# Design review: a minibinder for an ArpU family transcriptional regulator

Target, an ArpU family transcriptional regulator: MDYGMDIDTEKTARIVERFLTHDLERYLRYAGKHRLDLASPKADITGISGSNGNAQEIKLLRNLEAQAVVKAVDLTLLNCSNSSRTPVQTILVELYVKEKSNWAVAQMVGYSSSRFREIKRYALCEFADRFDHWQVVAKVGKFIDLHCYK

Starting binder: SEEEEKRRFAERVEREAEALVAEELGDEIELLSLKAVVIQEDPDRSLVLVNLRYRDGGKVKDYTFQYGYEHTSASVIPELVVKYIRRFLAHDR

Co-folded model of the target and the binder:
Amino acid sequence: MDYGMDIDTEKTARIVERFLTHDLERYLRYAGKHRLDLASPKADITGISGSNGNAQEIKLLRNLEAQAVVKAVDLTLLNCSNSSRTPVQTILVELYVKEKSNWAVAQMVGYSSSRFREIKRYALCEFADRFDHWQVVAKVGKFIDLHCYK
Amino acid sequence: SEEEEKRRFAERVEREAEALVAEELGDEIELLSLKAVVIQEDPDRSLVLVNLRYRDGGKVKDYTFQYGYEHTSASVIPELVVKYIRRFLAHDR
């Protein structure tokens, strides 16, 4: 257990969703990656875009940090659970990597809209939990806590 | 003022986190610095950034943590810092 504190699961899920849909776009851009590169076994997460010759050290450091964050996201998605009843990885990849609608993904995994909303909330919270670990592994320089605490 | 409130928030985080790290981890690490600031990320969202430098054995570690200001109390952050350091120590062995 990464924390010993109560988590507000509704607010945590909203924070994670904003991170995956909004905040991640800048990290992907600076890392030289496309959203569809995430959770791919063949993705090279060490790719660097930009000029050679060390023209701007601040730009290089920003891009290296973004690469670490993207690697942490990639590892988190790859290591989420994926049981038939709670297919967390499938839900997150279909919603946030492939950008499919909630309705399409709910049909794909075989749930009603209300049940899917519950499972989606669970999936987003699992992402937050696992993301803590993978940021350490990916050596993120600015650790991003996606949890909302009560 | 809102800026004054955010400054007091950051000062409280610094004071309380330094104290808790010393109390809980003083035998395991040497805390070198702990700084906090609240910055505005978007018109409707601010972030609490906490930069932590400590020595573990002969190695200096430098971590920055990011929390949502609007949904993370100042009293919670010191405990989170201690738990993160414990997680880092366990991972680094």
């Amino acid at each position: 257990m990464d924390y010993g504190m109560d988590i507000d699961t509704e607010k945590t899920a909203r924070i994670v969703e904003r991170f995956l849909t909004h905040d991640l776009e800048r990290y992907l851009r600076y890392a030289g990656k496309h959203r569809l590169d995430l959770a791919s076994p063949k993705a090279d997460i060490t790719g660097i875009s930009g000029s050679n010759g060390n023209a701007q050290e601040i730009k290089l450091l920003r891009n290296l940090e973004a690469q670490a964050v993207v690697k942490a996201v990639d590892l988190t998605l790859l290591n989420c659970s994926n049981s038939s009843r709670t297919p967390v990885q499938t839900i997150l990849v279909e919603l946030y990597v492939k950008e499919k609608s909630n309705w399409a993904v709910a049909q794909m995994v075989g749930y009603s809209s209300s049940r899917f909303r519950e499972i989606k909330r669970y999936a987003l919270c699992e992402f937050a939990d696992r993301f803590d670990h993978w940021q350490v592994v990916a050596k993120v320089g600015k650790f991003i806590d996606l949890h909302c605490y009560k | 003022s809102e800026e004054e409130e955010k400054r007091r928030f950051a000062e409280r985080v610094e004071r309380e986190a330094e104290a808790l790290v010393a109390e809980e981890l003083g035998d395991e690490i040497e805390l070198l610095s702990l700084k906090a600031v609240v910055i505005q990320e978007d018109p409707d969202r601010s972030l609490v950034l906490v930069n932590l430098r400590y020595r573990d054995g002969g190695k200096v570690k430098d971590y920055t943590f990011q929390y949502g200001y609007e949904h993370t109390s100042a009293s919670v952050i010191p405990e989170l810092v201690v738990k993160y350091i414990r997680r880092f120590l366990a991972h680094d062995r």

Every structure and binding outcome here comes from computation, not measurement.

## Variant 1

Substituting K to N at position 83 is expected to weaken the complex relative to the starting design, the initial reference. K83, in the binder's second helix, lies against target Y3. Asparagine may be too short to reach that ring, though the variant cannot be placed reliably on the target.

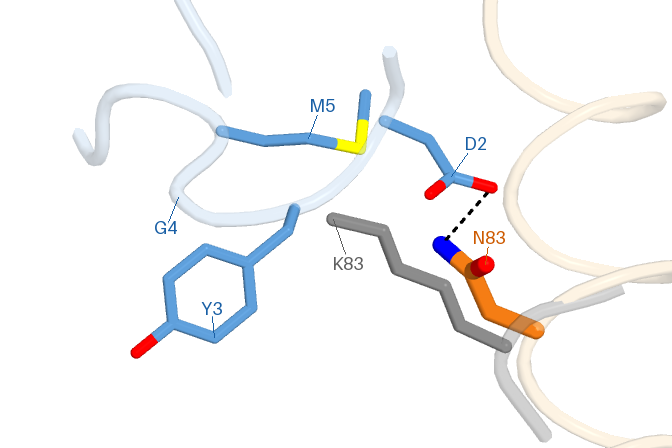
K to N at position 83, with the old side chain gray, the new one orange and target D2, Y3, G4 and M5 blue. Throughout, dashed lines are the polar contacts of just the one model drawn; only those that persist from model to model count as bonds in the text.

## Variant 2

R to E at position 45 leaves a weaker predicted binder. On the binder's second strand, R45 forms a salt bridge with target D23 while touching the like-charged target R18. The new pose is uncertain, but repulsion from D23 plausibly outweighs any attraction to R18.

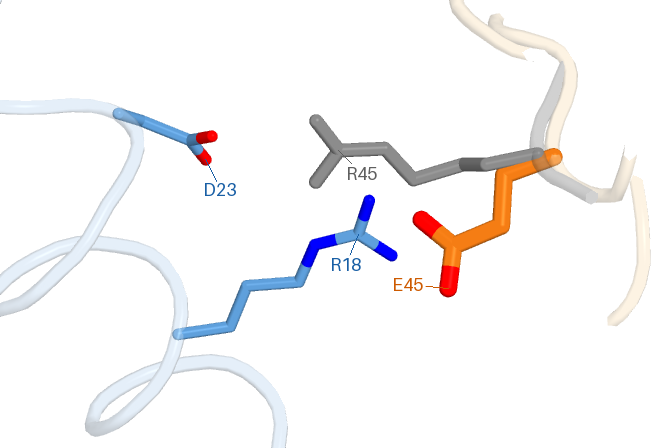
R to E at position 45, laid onto the reference pose near target R18 and D23.

## Variant 3

After D to Y at position 44 and T to Y at position 64, predicted binding is reduced. Binder loop residue D44 pairs with target R18, while T64, on the third strand, makes backbone hydrogen bonds to target G141 and F143. Lost charge or added bulk could be responsible; no dependable model distinguishes them.

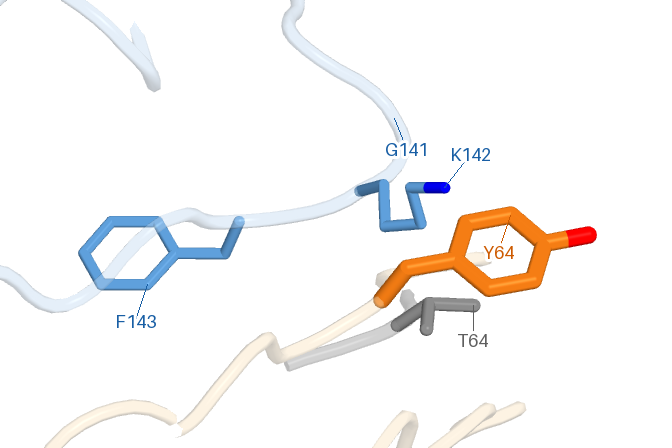
T to Y at position 64, beside target G141, K142 and F143.

## Variant 4

With H to M at position 71, the design is predicted to bind less readily. H71, in a binder loop, rests against target I15 and C148. Flexible methionine may fit there less well than a compact ring, although its contacts remain unresolved.

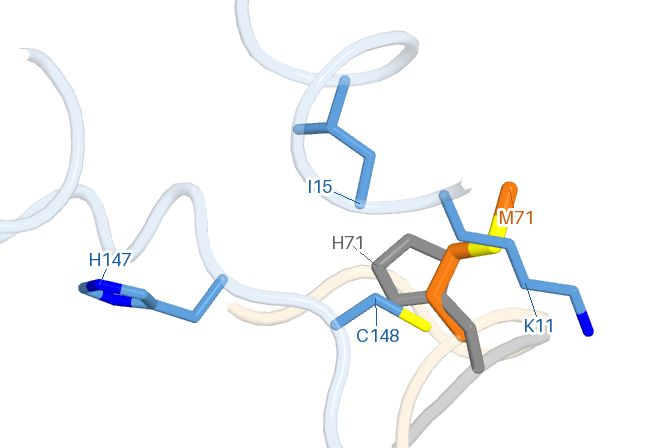
H to M at position 71, among target K11, I15, H147 and C148.

## Variant 5

The variant with D to Q at position 44 and H to Y at position 71 is computed to bind worse than the reference. It removes the charge facing target R18 and enlarges the ring beside target I15 and C148. Either could hurt, and the pose is too uncertain to say more.

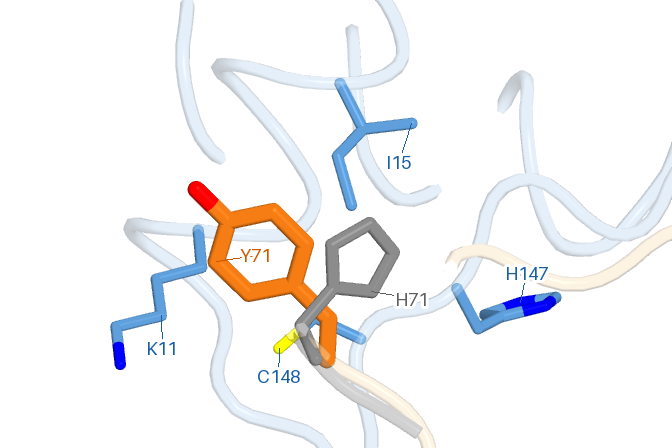
H to Y at position 71, among target K11, I15, H147 and C148.

## Variant 6

S to P at position 73 improves predicted affinity. Serine in this binder loop has no stable target contact, and proline only grazes target Y149 and K150. Elsewhere, binder R87 gains a salt bridge with target D132. Proline restricts the backbone, so it may hold the loop in a useful shape. This variant becomes the reference.

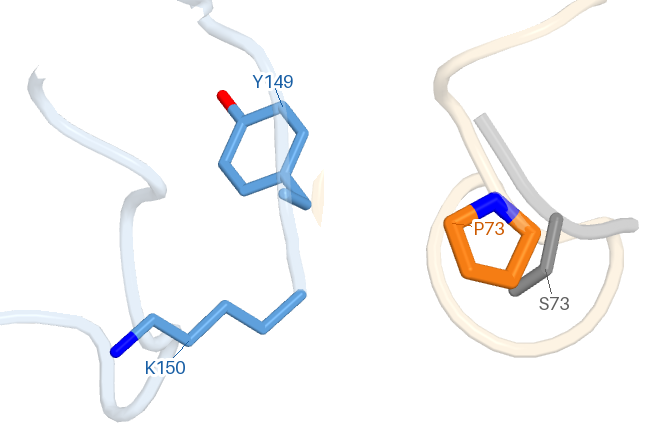
S to P at position 73, near target Y149 and K150.

## Variant 7

Q to F at position 66 is expected to weaken the complex greatly. Q66, on the binder's third strand, lies against target K142 and makes backbone hydrogen bonds to target F143 and D145. No reliable pose emerges, but a bulky ring lacking glutamine's polar tip may disturb this strand pairing.

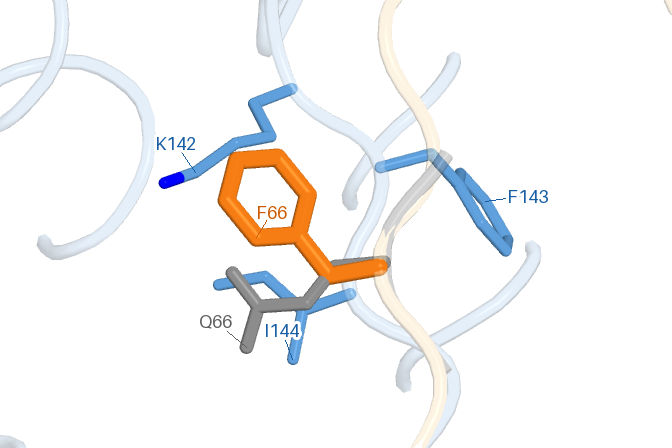
Q to F at position 66, laid onto the reference pose near target K142, F143 and I144.

## Variant 8

L to V at position 52 and E to K at position 79 together make a much stronger predicted binder. Position 52, on the second strand, has no lasting target contact before or after. In the second helix, E79 touches target M5, whereas K79 also reaches target Y3. Lysine's long chain may suit that ring, but neither substitution is tested alone. Both pass into the reference.

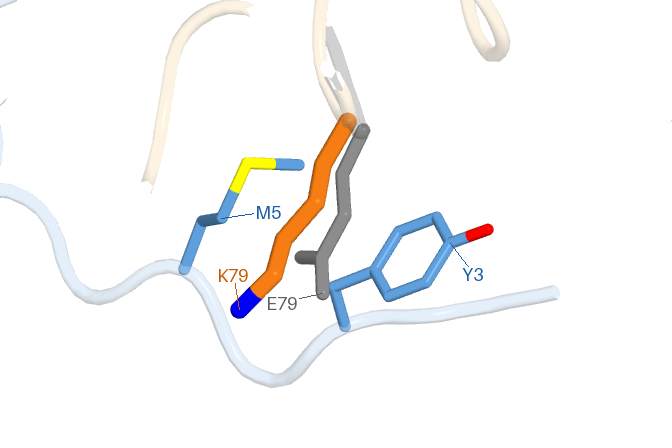
E to K at position 79, beside target Y3 and M5.

## Variant 9

After R to N at position 45 and H to N at position 71, modelled binding is sharply reduced. N45 loses the salt bridge to target D23 and scarcely meets target R18, and binder D44 loses its own bridge to R18. N71 preserves histidine's contacts, including a backbone hydrogen bond to target Y149. The broken charge pairs are the likelier cause, though they are not isolated.

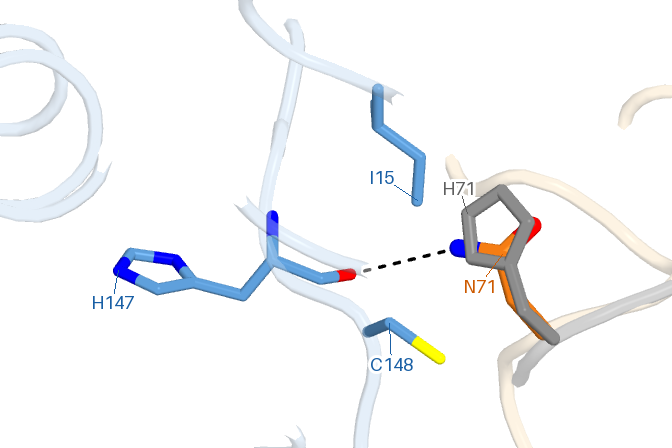
H to N at position 71, near target I15, H147 and C148.

## Variant 10

With Y to K at position 84, the design is predicted to bind far less readily. Y84, in the binder's second helix, hydrogen-bonds to target D132 and touches target F143. Lysine retains the F143 contact and forms a salt bridge with D132. Binder Y63 also reaches F143, while binder V76 loses target M5. The new bridge may not repay the cost of partly burying a positive charge.

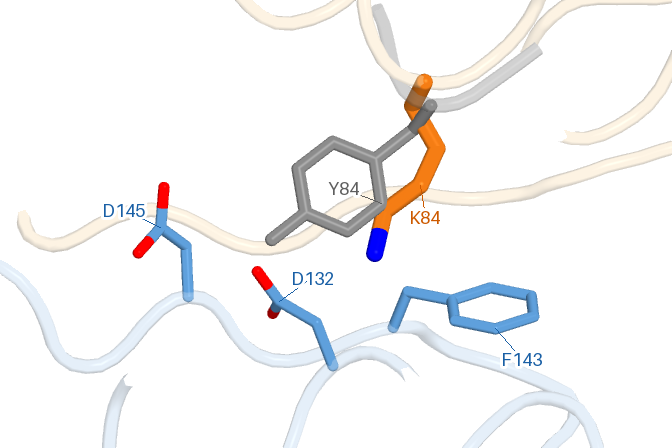
Y to K at position 84, near target D132, F143 and D145.

## Variant 11

Against the reference, E to Y at position 24 with D to M at position 44 is computed to bind far worse. Position 24, in the first helix, trades a hydrogen bond to target Y3 for contact with target M1. M44 gives up the salt bridge to target R18 without finding another partner, and binder Q66 loses target I144. Any of these losses could contribute.

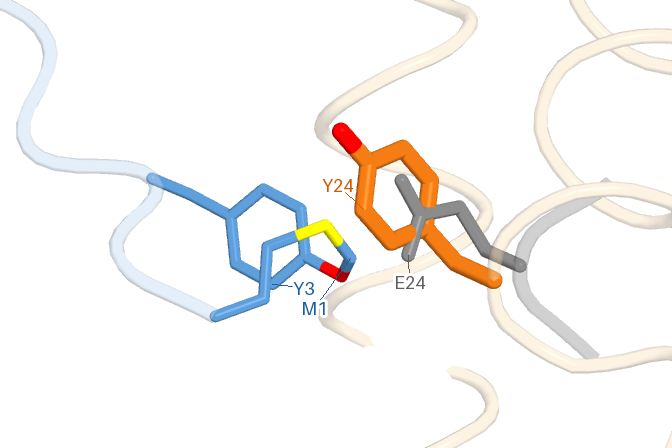
E to Y at position 24, near target M1 and Y3.

## Variant 12

H to F at position 71 greatly weakens predicted affinity. Phenylalanine still touches target I15 and C148 and keeps the backbone bond to target Y149, so the contacts do not explain the drop. Together with the methionine result, it suggests that histidine's polarity or exact shape matters.

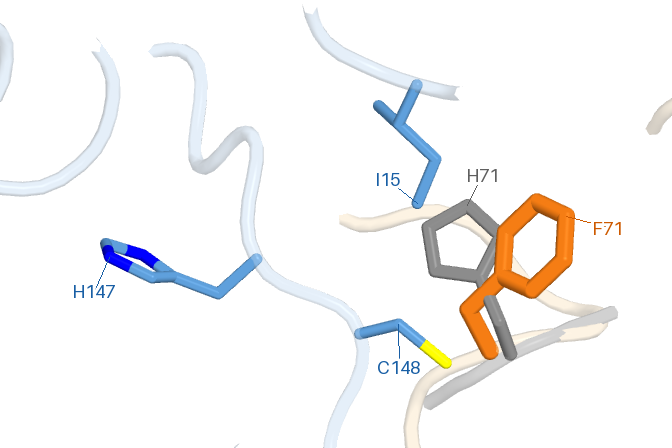
H to F at position 71, near target I15, H147 and C148.

## Variant 13

Y to D at position 84 is expected to leave the complex about as stable, and is not adopted. Aspartate keeps target F143, loses target D132 and sits near the like-charged target D145. Binder R87 gains packing against target D132, V136 and F143, which may compensate. Tyrosine thus appears replaceable, and lysine's earlier penalty probably reflects more than the missing ring.

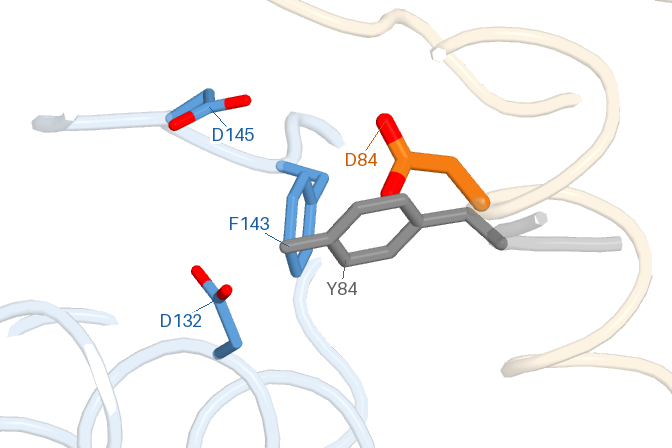
Y to D at position 84, near target D132, F143 and D145.

## Variant 14

After Q to R at position 66 and F to R at position 88, predicted binding falls steeply. R66 keeps the backbone pairing but loses glutamine's hydrogen bond to target K142 and contact with target I144. In the second helix, R88 leaves target F143 and bonds to the backbone of target V140, while binder Y84 loses target D132. Positive charge may be unwelcome beside K142, on the nonpolar patch, or both.

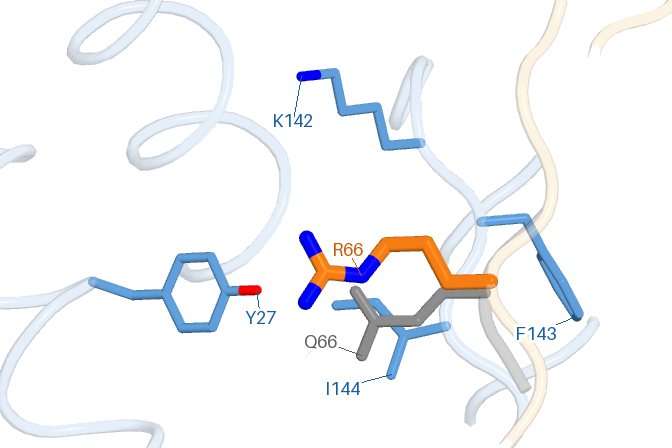
Q to R at position 66, near target Y27, K142, F143 and I144.

## Variant 15

With F to I at position 88, the design is predicted to bind more readily. Phenylalanine touches target V136 and F143, isoleucine only F143. However, binder Y63 now settles against target G141 and F143, and binder R87 exchanges its salt bridge with target D132 for packing. The smaller nonpolar side chain may let its neighbours fit better. This variant becomes the reference.

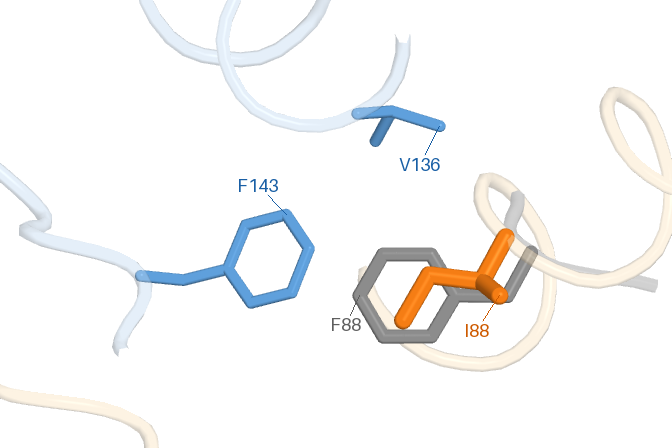
F to I at position 88, beside target V136 and F143.

## Variant 16

K to F at position 79 and R to Y at position 87 leave a weaker predicted binder. F79 keeps target Y3 but loses target M5. Y87 retains target V136 and shifts from target D132 to a hydrogen bond with target H133. That bond apparently does not offset the losses, whose separate costs are unknown.

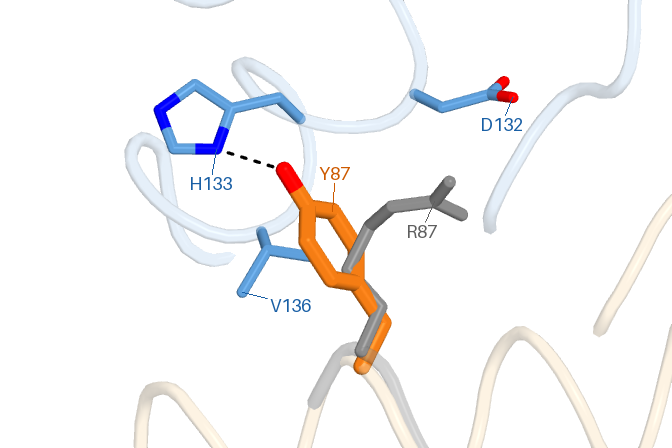
R to Y at position 87, near target D132, H133 and V136.

## Variant 17

The variant with L to M at position 20 and H to M at position 91 is computed to bind about as well as the reference. Position 20 has no persistent target contact either way. M91, in the second helix, keeps target V136 but loses V137, perhaps balanced by a new salt bridge between binder E41 and target R26. Neither substitution is retained.

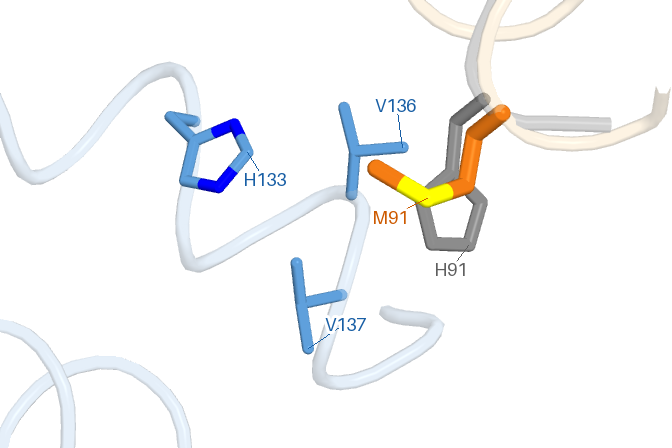
H to M at position 91, near target H133, V136 and V137.

## Variant 18

Y to F at position 63 leaves predicted affinity essentially as it is. This third-strand ring loses target G141 but stays against target F143, suggesting that the hydroxyl adds little. The reference keeps tyrosine.

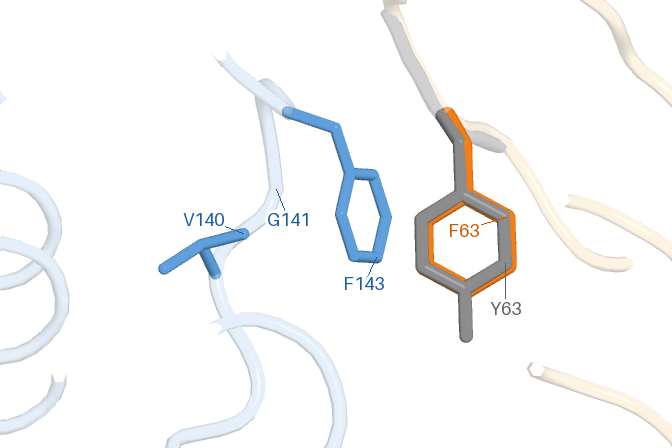
Y to F at position 63, near target V140, G141 and F143.

## What the target asks of a binder

The best design is variant 15, predicted to bind far better than the start. It carries L to V at position 52, S to P at position 73, E to K at position 79 and F to I at position 88.

Final binder: SEEEEKRRFAERVEREAEALVAEELGDEIELLSLKAVVIQEDPDRSLVLVNVRYRDGGKVKDYTFQYGYEHTPASVIPKLVVKYIRRILAHDR

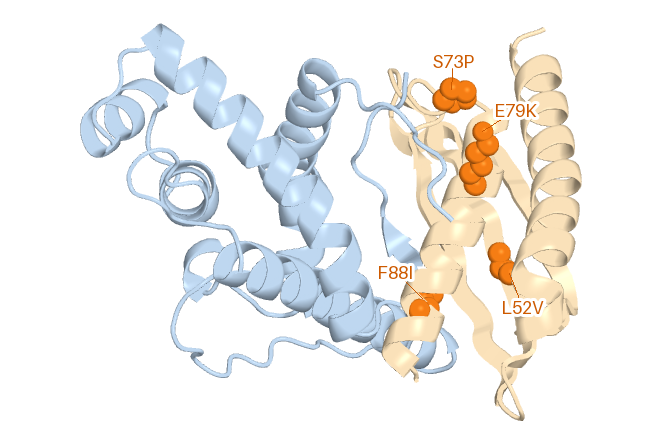
The whole final complex, with the target pale blue, the binder pale orange and side chains that differ from the start as orange spheres.

The predictions favor a binder strand whose T64 and Q66 pair with the backbone of target G141, F143 and D145, flanked by an acid at position 44 for target R18 and arginine at 45 for target D23. They prefer histidine at 71 and proline at 73 in the loop. In the second helix, they favor lysine at 79 across target Y3 and M5 (introduced together with valine at 52) and isoleucine at 88 against target F143.

The models tolerate tyrosine or phenylalanine at binder position 63, and tyrosine or aspartate at 84. They argue against breaking the charge pairs at 44 and 45, and against bulky replacements at 66, methionine or phenylalanine at 71, asparagine at 83 and lysine at 84.